The target was a LytR/AlgR family response regulator transcription factor from Lysinibacillus.

Target sequence: MNIMIVDDEKLAIDVLTIMVKQLAQFQINIKGTFTNSTEALQFLEKEIIDVVFLDIEMIDTHGMQLAKLLLHKQPSLQIIFVTAHTQFAVEAFEVEATDYLLKPVHEKRLIIALTKAQKNGRYGGAEG

Starting minibinder sequence: SEEEKKELLEIFKEEAKAFGEQFKELYEYFKEKGNEKKLKLVKKAKKGWSKSMAEDIKDFLNQ

The two are predicted to dock like this:
């Protein structure tokens, strides 16, 4: 499972990185971590990513707008929002996010989100 | 395990409370503003989110 993490807080990236690396059942490959939307968009032009962990409140752009741009480039991308706020829940529903995780992220809750992403994005998956 | 189930259900309970309060606040806000488009989106999102959580809980309990 190839993942990307986008959050303008370096500490949040580091915490989530440690957590996902401990989840052996998903065989996680962290392909990139980014603190700004431009780098994330440029990376997705060059790489196929299964799952993006995305913070909604970033300094350079609204993470919801970034999610729409990423989905335009890779429609099969699974978006998991990771944020301290609930006020964007309507927008997350509109983009059909795979899950919406509140900070601080709990390991067992993360497993549920990744399980859903794996089911939705499996090669030859449920719709194939 | 039984302890893992109890811990995860508590996490979902806290999420349901936080998101439920947020949807209620958004609904009242857009109702006061007379924004019918946003009101419809809030209702649809609340229903969709509630269905998703119910499925996640069901899938977890049926493991």
């Amino acid at each position: 499972m190839n993942i990307m993490i986008v959050d303008d807080e370096k500490l949040a990236i580091d915490v989530l990185t440690i957590m996902v690396k401990q989840l052996a059942q998903f065989q996680i490959n962290i392909k990139g971590t980014f603190t700004n939307s431009t780098e994330a968009l440029q990376f997705l032009e060059k790489e196929i990513i299964d799952v993006v962990f995305l913070d909604i409140e970033m300094i350079d752009t609204h993470g919801m707008q970034l999610a729409k741009l990423l989905l335009h480039k890779q429609p099969s991308l699974q978006i998991i929002f990771v944020t301290a706020h609930t006020q964007f829940a309507v927008e997350a529903f509109e983009v059909e996010a795979t899950d919406y995780l509140l900070k601080p992220v709990h390991e067992k809750r993360l497993i549920i989100a990744l399980t859903k992403a794996q089911k939705n994005g499996r090669y030859g998956g449920a719709e194939g | 395990s039984e302890e893992e189930k109890k811990e995860l259900l508590e996490i979902f309970k806290e999420e349901a409370k936080a998101f439920g309060e947020q949807f209620k606040e958004l609904y009242e806000y857009f109702k006061e503003k007379g924004n019918e488009k946003k009101l419809k989106l809030v209702k649809k999102a609340k229903k969709g989110w509630s269905k998703s959580m119910a499925e996640d809980i069901k899938d977890f309990l049926n493991q």

All structures and binding outcomes described here were computed, and none was measured.

## Step 1: E4, E7, E15 and F19

Assuming the binder acquired E4→Q/E7→M/E15→D/F19→A, the complex was predicted to be far less stable than with the starting design, which served as the first template. Binder E4 had rested against target K108, while E7 and E15 had formed salt bridges with target K108 and R109, respectively. Binder F19 had covered target T86, A89, Y100 and L102. The variant could not be placed reliably, and the loss of charge could not be separated from the loss of hydrophobic bulk. The template was kept.

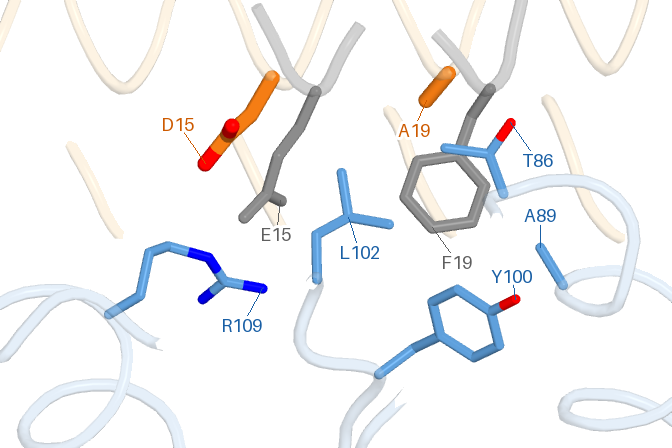
F19→A and E15→D near target T86, A89, Y100, L102 and R109, with old side chains in gray, new ones in orange and target residues in blue. The close-ups each come from a single predicted structure, whose polar contacts are dashed; a bond that most other predictions lack is treated as absent in the text.

## Step 2: Q22

The predicted effect of Q22→T on binding, judged against the template, was an improvement. In helix 1, the glutamine had hydrogen-bonded to target T86 and to the backbone of Q87. Threonine gave up Q87 but kept the bond and packing with T86, and binder W49 gained contact with target D99. A shorter, less flexible side chain may have engaged this target loop at a lower entropic cost. The variant became the template.

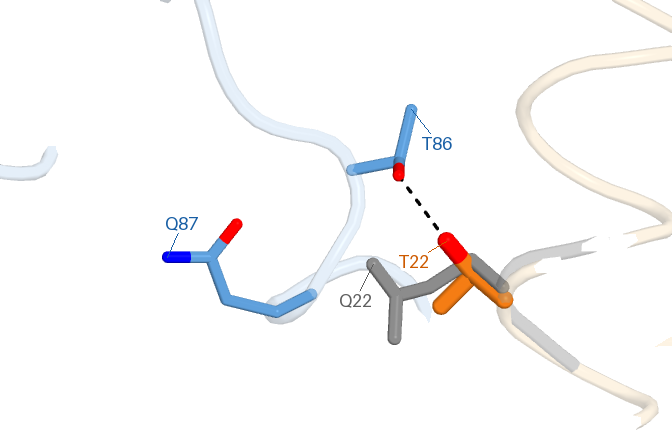
Q22→T beside target T86 and Q87.

## Step 3: W49

Owing to W49→Y, the modelled complex weakened. From helix 2, the tryptophan had lain across target A89, A92, F93, D99 and Y100 and hydrogen-bonded to the A89 backbone. Tyrosine made no lasting contact, which suggested that its smaller ring could reproduce neither the broad face of the indole nor the placement of its NH donor. W49 was retained.

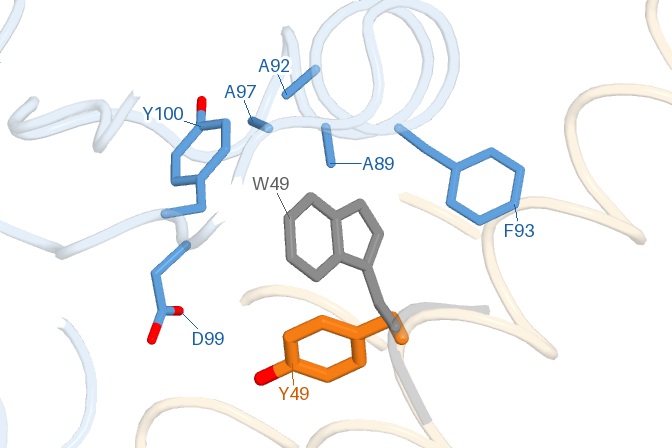
W49→Y among target A89, A92, F93, D99 and Y100.

## Step 4: S52

Carrying S52→W, the binder was predicted to bind worse than the template. This helix 2 position exchanged a hydrogen bond to target K116 for packing against target F93, while binder W49 lost touch with target A92 and D99. A second large ring one helical turn away probably disturbed the seating of W49. The change was dropped.

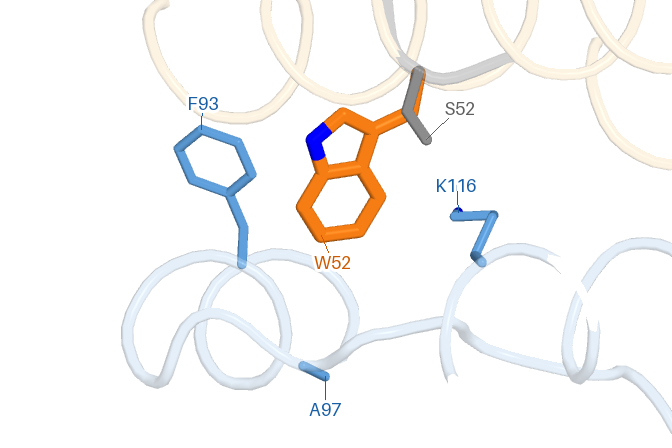
S52→W with target F93, A97 and K116.

## Step 5: E15, A18, L41 and K44

It seemed from the predictions that the E15→L/A18→G/L41→E/K44→D variant bound far less strongly than the template. In helix 1, E15 had paired with target R109, and A18 had grazed target T86 and L102. In helix 2, L41 and K44 had leaned on target E94 and F93, respectively. No dependable arrangement emerged for the variant. New acidic groups near target E94 and a helix-loosening glycine were both plausible liabilities, and the set was discarded.

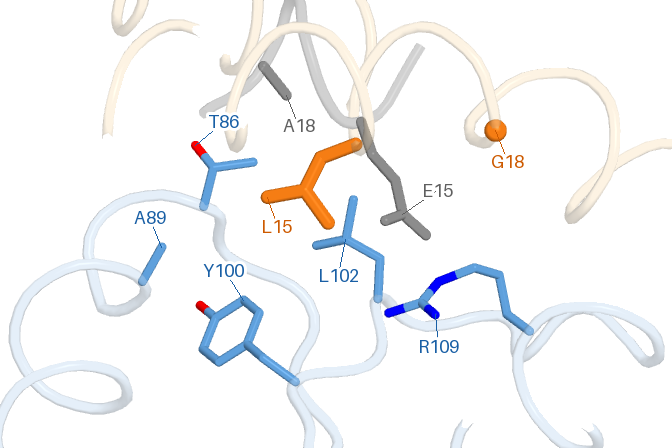
E15→L and A18→G near target T86, L102 and R109.

## Step 6: T22, S52 and D59

In models of the complex, the T22→Q/S52→Y/D59→Q variant bound less favorably than the template. The restored binder Q22 again touched target T86 and Q87, and Y52 met target F93 instead of bonding to K116. Binder position 59 stayed at the fringe of target K119. The result agreed with steps 2 and 4, although the share of each change was unresolved, and the template stood.

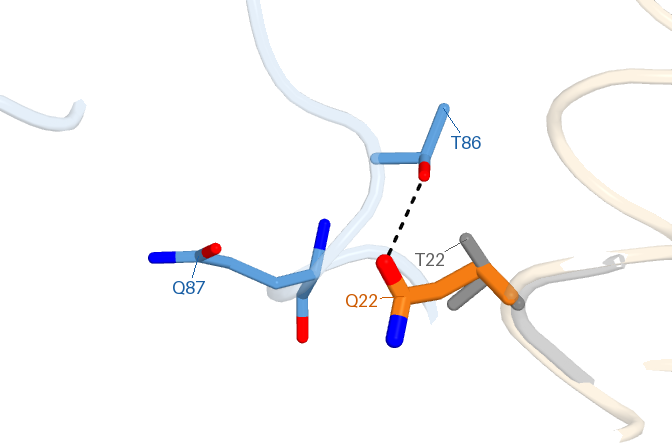
T22→Q beside target T86 and Q87.

## Step 7: E15, F19 and K44

Assuming the binder acquired E15→I/F19→Y/K44→A, the complex was expected to be far less stable. The replaced side chains had supplied the salt bridge to target R109, the packing on target T86, A89 and Y100, and a contact with target F93. The variant's position was too uncertain for new contacts to explain the decline. None of the changes was adopted.

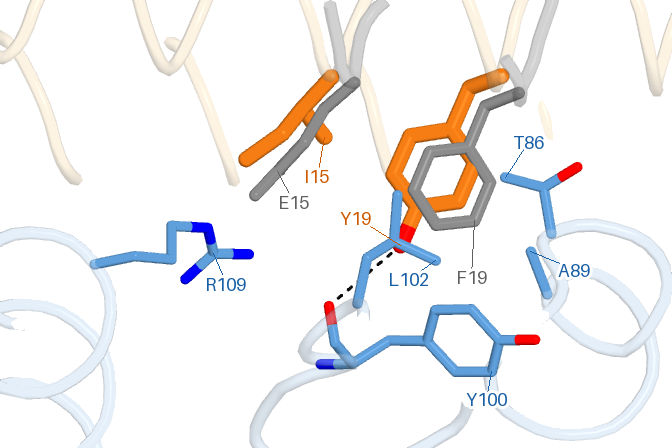
F19→Y and E15→I near target T86, A89, Y100 and R109.

## Step 8: A45

The computed effect of A45→M on binding was a large reduction. The alanine methyl group in helix 2 had sat against target V90 and F93, and with methionine no well-defined complex was obtained. Although this surface was hydrophobic, it apparently left no room for a long side chain. A45 was retained.

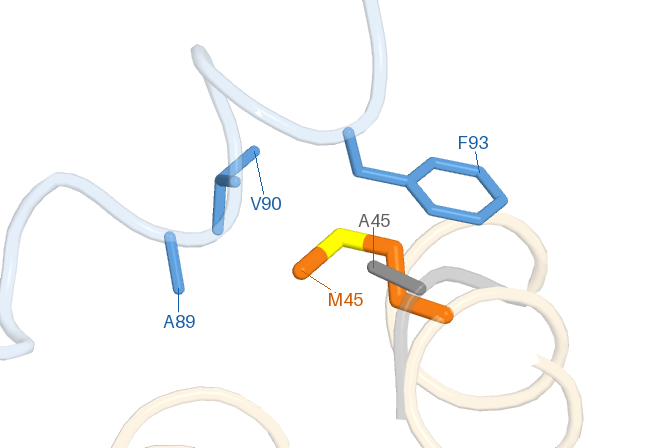
A45→M facing target A89, V90 and F93.

## Step 9: L8, I11 and T22

Owing to L8→I/I11→T/T22→A, the predicted complex weakened. Binder I8 added target R109 to its contacts, and binder V42 gained packing on target V90. However, T11 kept only target R109, losing H106, and A22 could no longer hydrogen-bond to target T86. These losses may have outweighed the gains. The template was unchanged.

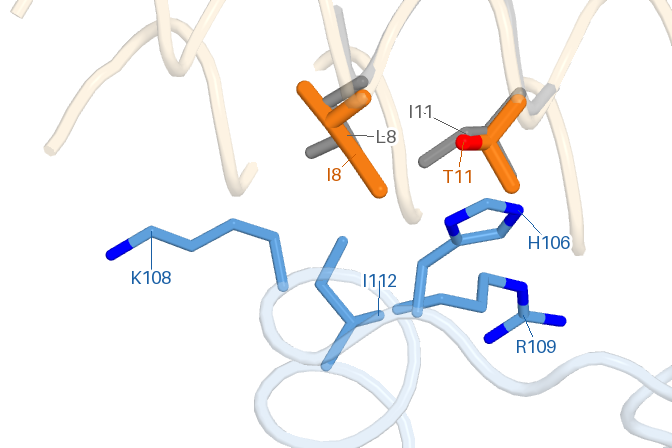
L8→I and I11→T with target H106, K108, R109 and I112.

## Step 10: F12, F23, L26 and V42

Carrying F12→I/F23→M/L26→P/V42→E, the binder was predicted to bind far worse than the template. Binder F12 had packed against target R109 and I112, and F23 against target A89 and V90, with binder L26 and V42 also brushing V90. The variant had no trustworthy binding mode. Proline could have distorted helix 1, but the lost rings and a charge beside nonpolar V90 were also suspects. The set was rejected.

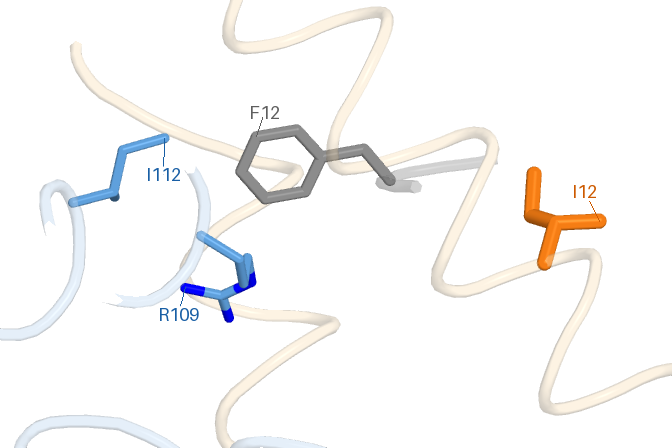
F12→I near target R109 and I112, with the variant superimposed on the earlier design's pose.

## Step 11: E4 and F19

It seemed from the predictions that the E4→D/F19→L variant bound more strongly than the template. Binder D4 preserved the packing and salt bridge with target K108, while L19 kept target T86 and Y100 but no longer reached A89. As nothing new formed, the contacts did not explain the gain, though both positions evidently accommodated shorter side chains. Both changes were carried forward.

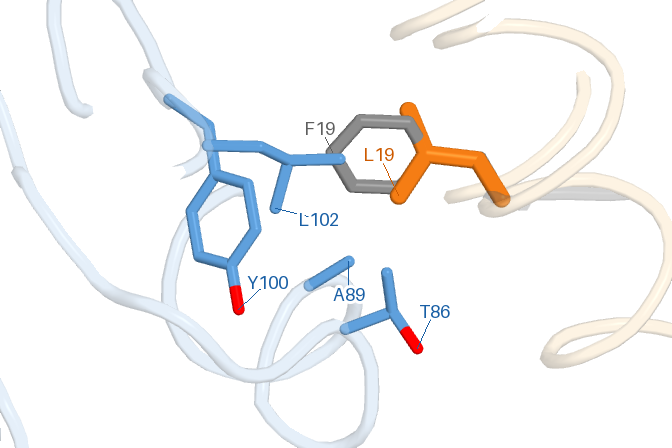
F19→L among target T86, A89, Y100 and L102.

## Step 12: L8, F12, T22 and W49

In models of the complex, the L8→I/F12→Y/T22→S/W49→I variant bound less favorably than the template. Binder I8 and Y12 gained packing and a hydrogen bond, respectively, with target R109, and S22 still bonded to target T86. Binder I49, however, touched only target A89 and F93 and lacked the backbone hydrogen bond. Binder F23 also lost target A89, and S52 its bond to target K116. Given step 3, removing the tryptophan was the likeliest cause. The template was kept.

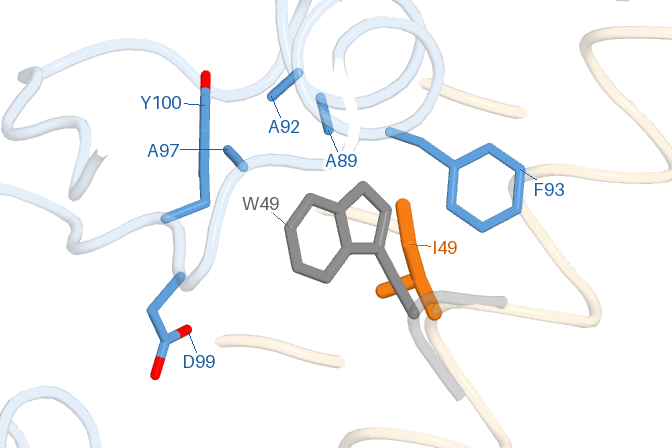
W49→I among target A89, A92, F93, D99 and Y100.

## Step 13: A18

Assuming the binder acquired A18→G, the complex was predicted to be less stable. Alanine had made glancing contact with target T86 and L102, whereas glycine only skimmed T86. With so little contact at stake, the poor helix propensity of glycine may have mattered as much as the lost packing. A18 stayed.

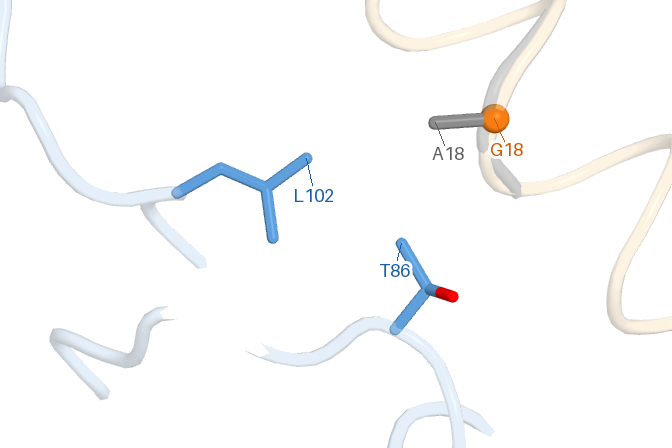
A18→G beside target T86 and L102.

## Step 14: L8, L26 and S52

The predicted effect of L8→I/L26→Q/S52→N on binding, judged against the template, was an improvement. Binder I8 reached target R109 as well as K108 and I112. Q26 hydrogen-bonded to the backbone of target Q87, which leucine had hardly touched, while N52 gave up the bond to target K116 and grazed F93. An amide plausibly suited the loop backbone, but no change was tested alone. All three entered the template.

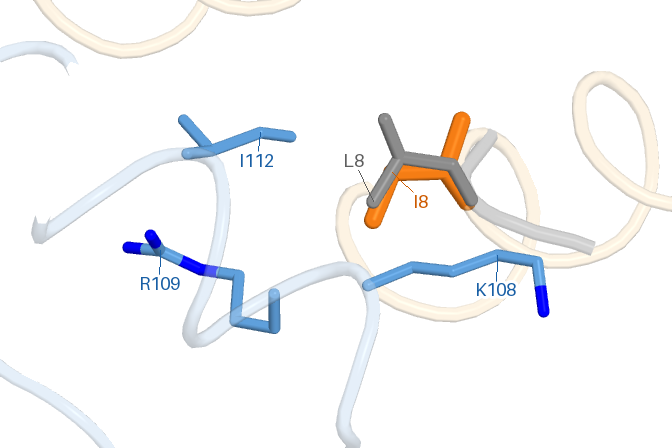
L8→I with target K108, R109 and I112.

## Step 15: Q26, G48 and F60

Owing to Q26→N/G48→I/F60→M, the modelled complex weakened greatly. The shorter N26 lost the bond to target Q87, and M60 lost the packing on target I112. I48 pressed against target F93 and binder L41 gained target V90, but binder K44 left F93 and W49 lost its bond to target A89. Bulk at position 48 may have shifted helix 2, compounding the direct losses. The changes were discarded.

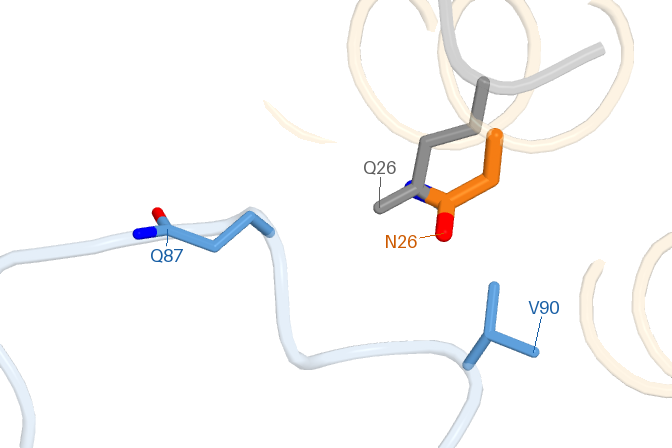
Q26→N near target Q87 and V90.

## Step 16: L19

Carrying L19→Y, the binder was predicted to bind worse than the template. In this template leucine had packed only against target T86, whereas tyrosine added A89, Y100 and a hydrogen bond to the Y100 backbone. Binder W49, however, lost contact with target D99. Crowding of the tryptophan or the cost of burying a hydroxyl may have offset the richer contacts. L19 was retained.

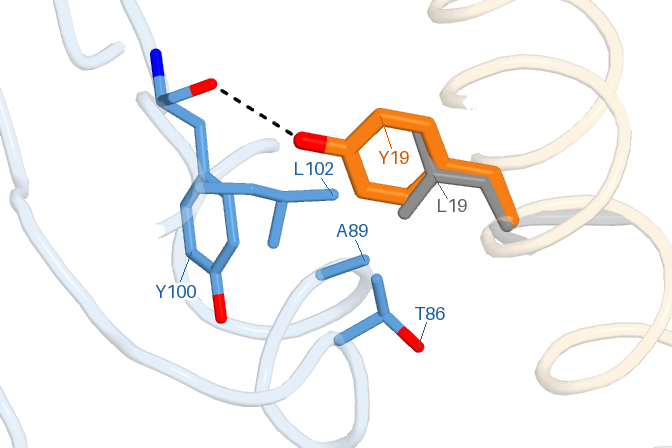
L19→Y among target T86, A89, Y100 and L102.

## Step 17: F12

It seemed from the predictions that the F12→Y variant bound about as strongly as the template. The ring still lay against target R109 and I112, and a hydrogen bond to R109 appeared. Such a bond may have done little more than replace bonds to water. The template kept F12.

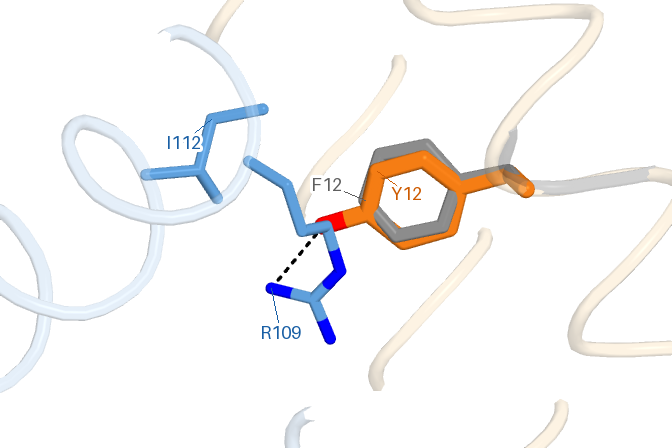
F12→Y beside target R109 and I112.

## Step 18: K5, F12, E15 and I57

In models of the complex, the K5→N/F12→Y/E15→A/I57→V variant bound more favorably than the template. Binder Y12 again bonded to target R109, while A15 gave up the R109 salt bridge and lightly touched target L102. Binder I8 also lost R109, and positions 5 and 57 had no persistent target contact before or after. Since F12→Y alone had been neutral, the gain presumably involved the other changes, but the contacts did not show how. All four were adopted.

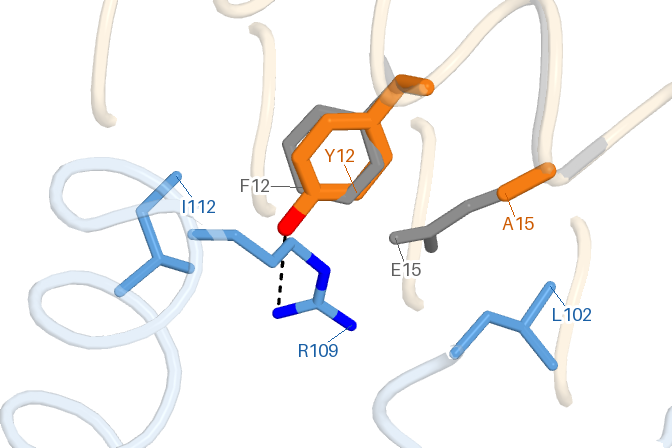
F12→Y and E15→A with target L102, R109 and I112.

## Resulting design and target preferences

The step 18 variant was the best overall and was predicted to bind far better than the starting design, through a confidently modelled interface. It carried E4→D/K5→N/L8→I/F12→Y/E15→A/F19→L/Q22→T/L26→Q/S52→N/I57→V.

Final sequence: SEEDNKEILEIYKEAAKALGETFKEQYEYFKEKGNEKKLKLVKKAKKGWSKNMAEDVKDFLNQ

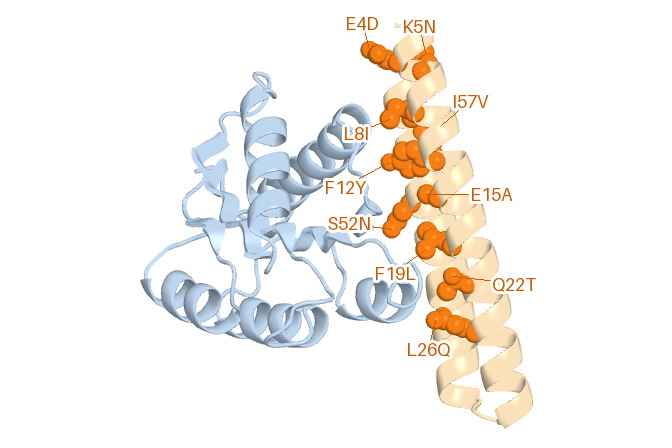
The whole final complex, with the target in pale blue, the binder in pale orange and side chains that differ from the start as orange spheres.

On binder helix 2, the predictions favored tryptophan at position 49, spanning target A89, A92, F93, D99 and Y100, and a small residue at 45 against target V90 and F93. Binder L41 and K44 flanked this patch, while D56 paired with target K116 and F60 covered target I112, although these were never tested individually.

On helix 1, the favored design met target K108 with acidic residues at 4 and 7. It covered target H106, K108, R109 and I112 with aliphatic residues at 8 and 11 and an aromatic ring at 12. Around the target's T86–Q87 loop, the predictions favored leucine at 19, threonine at 22 and glutamine at 26, with binder F23 resting on nearby A89 and V90. The salt bridge from position 15 and the hydrogen bond from 52 were dispensable in the adopted combinations.

The predictions disfavored replacing W49, adding large side chains at 45, 52 and possibly 48, and placing glycine at 18 or tyrosine at 19. Variants that gained contacts while W49 lost some of its own were consistently predicted to bind worse.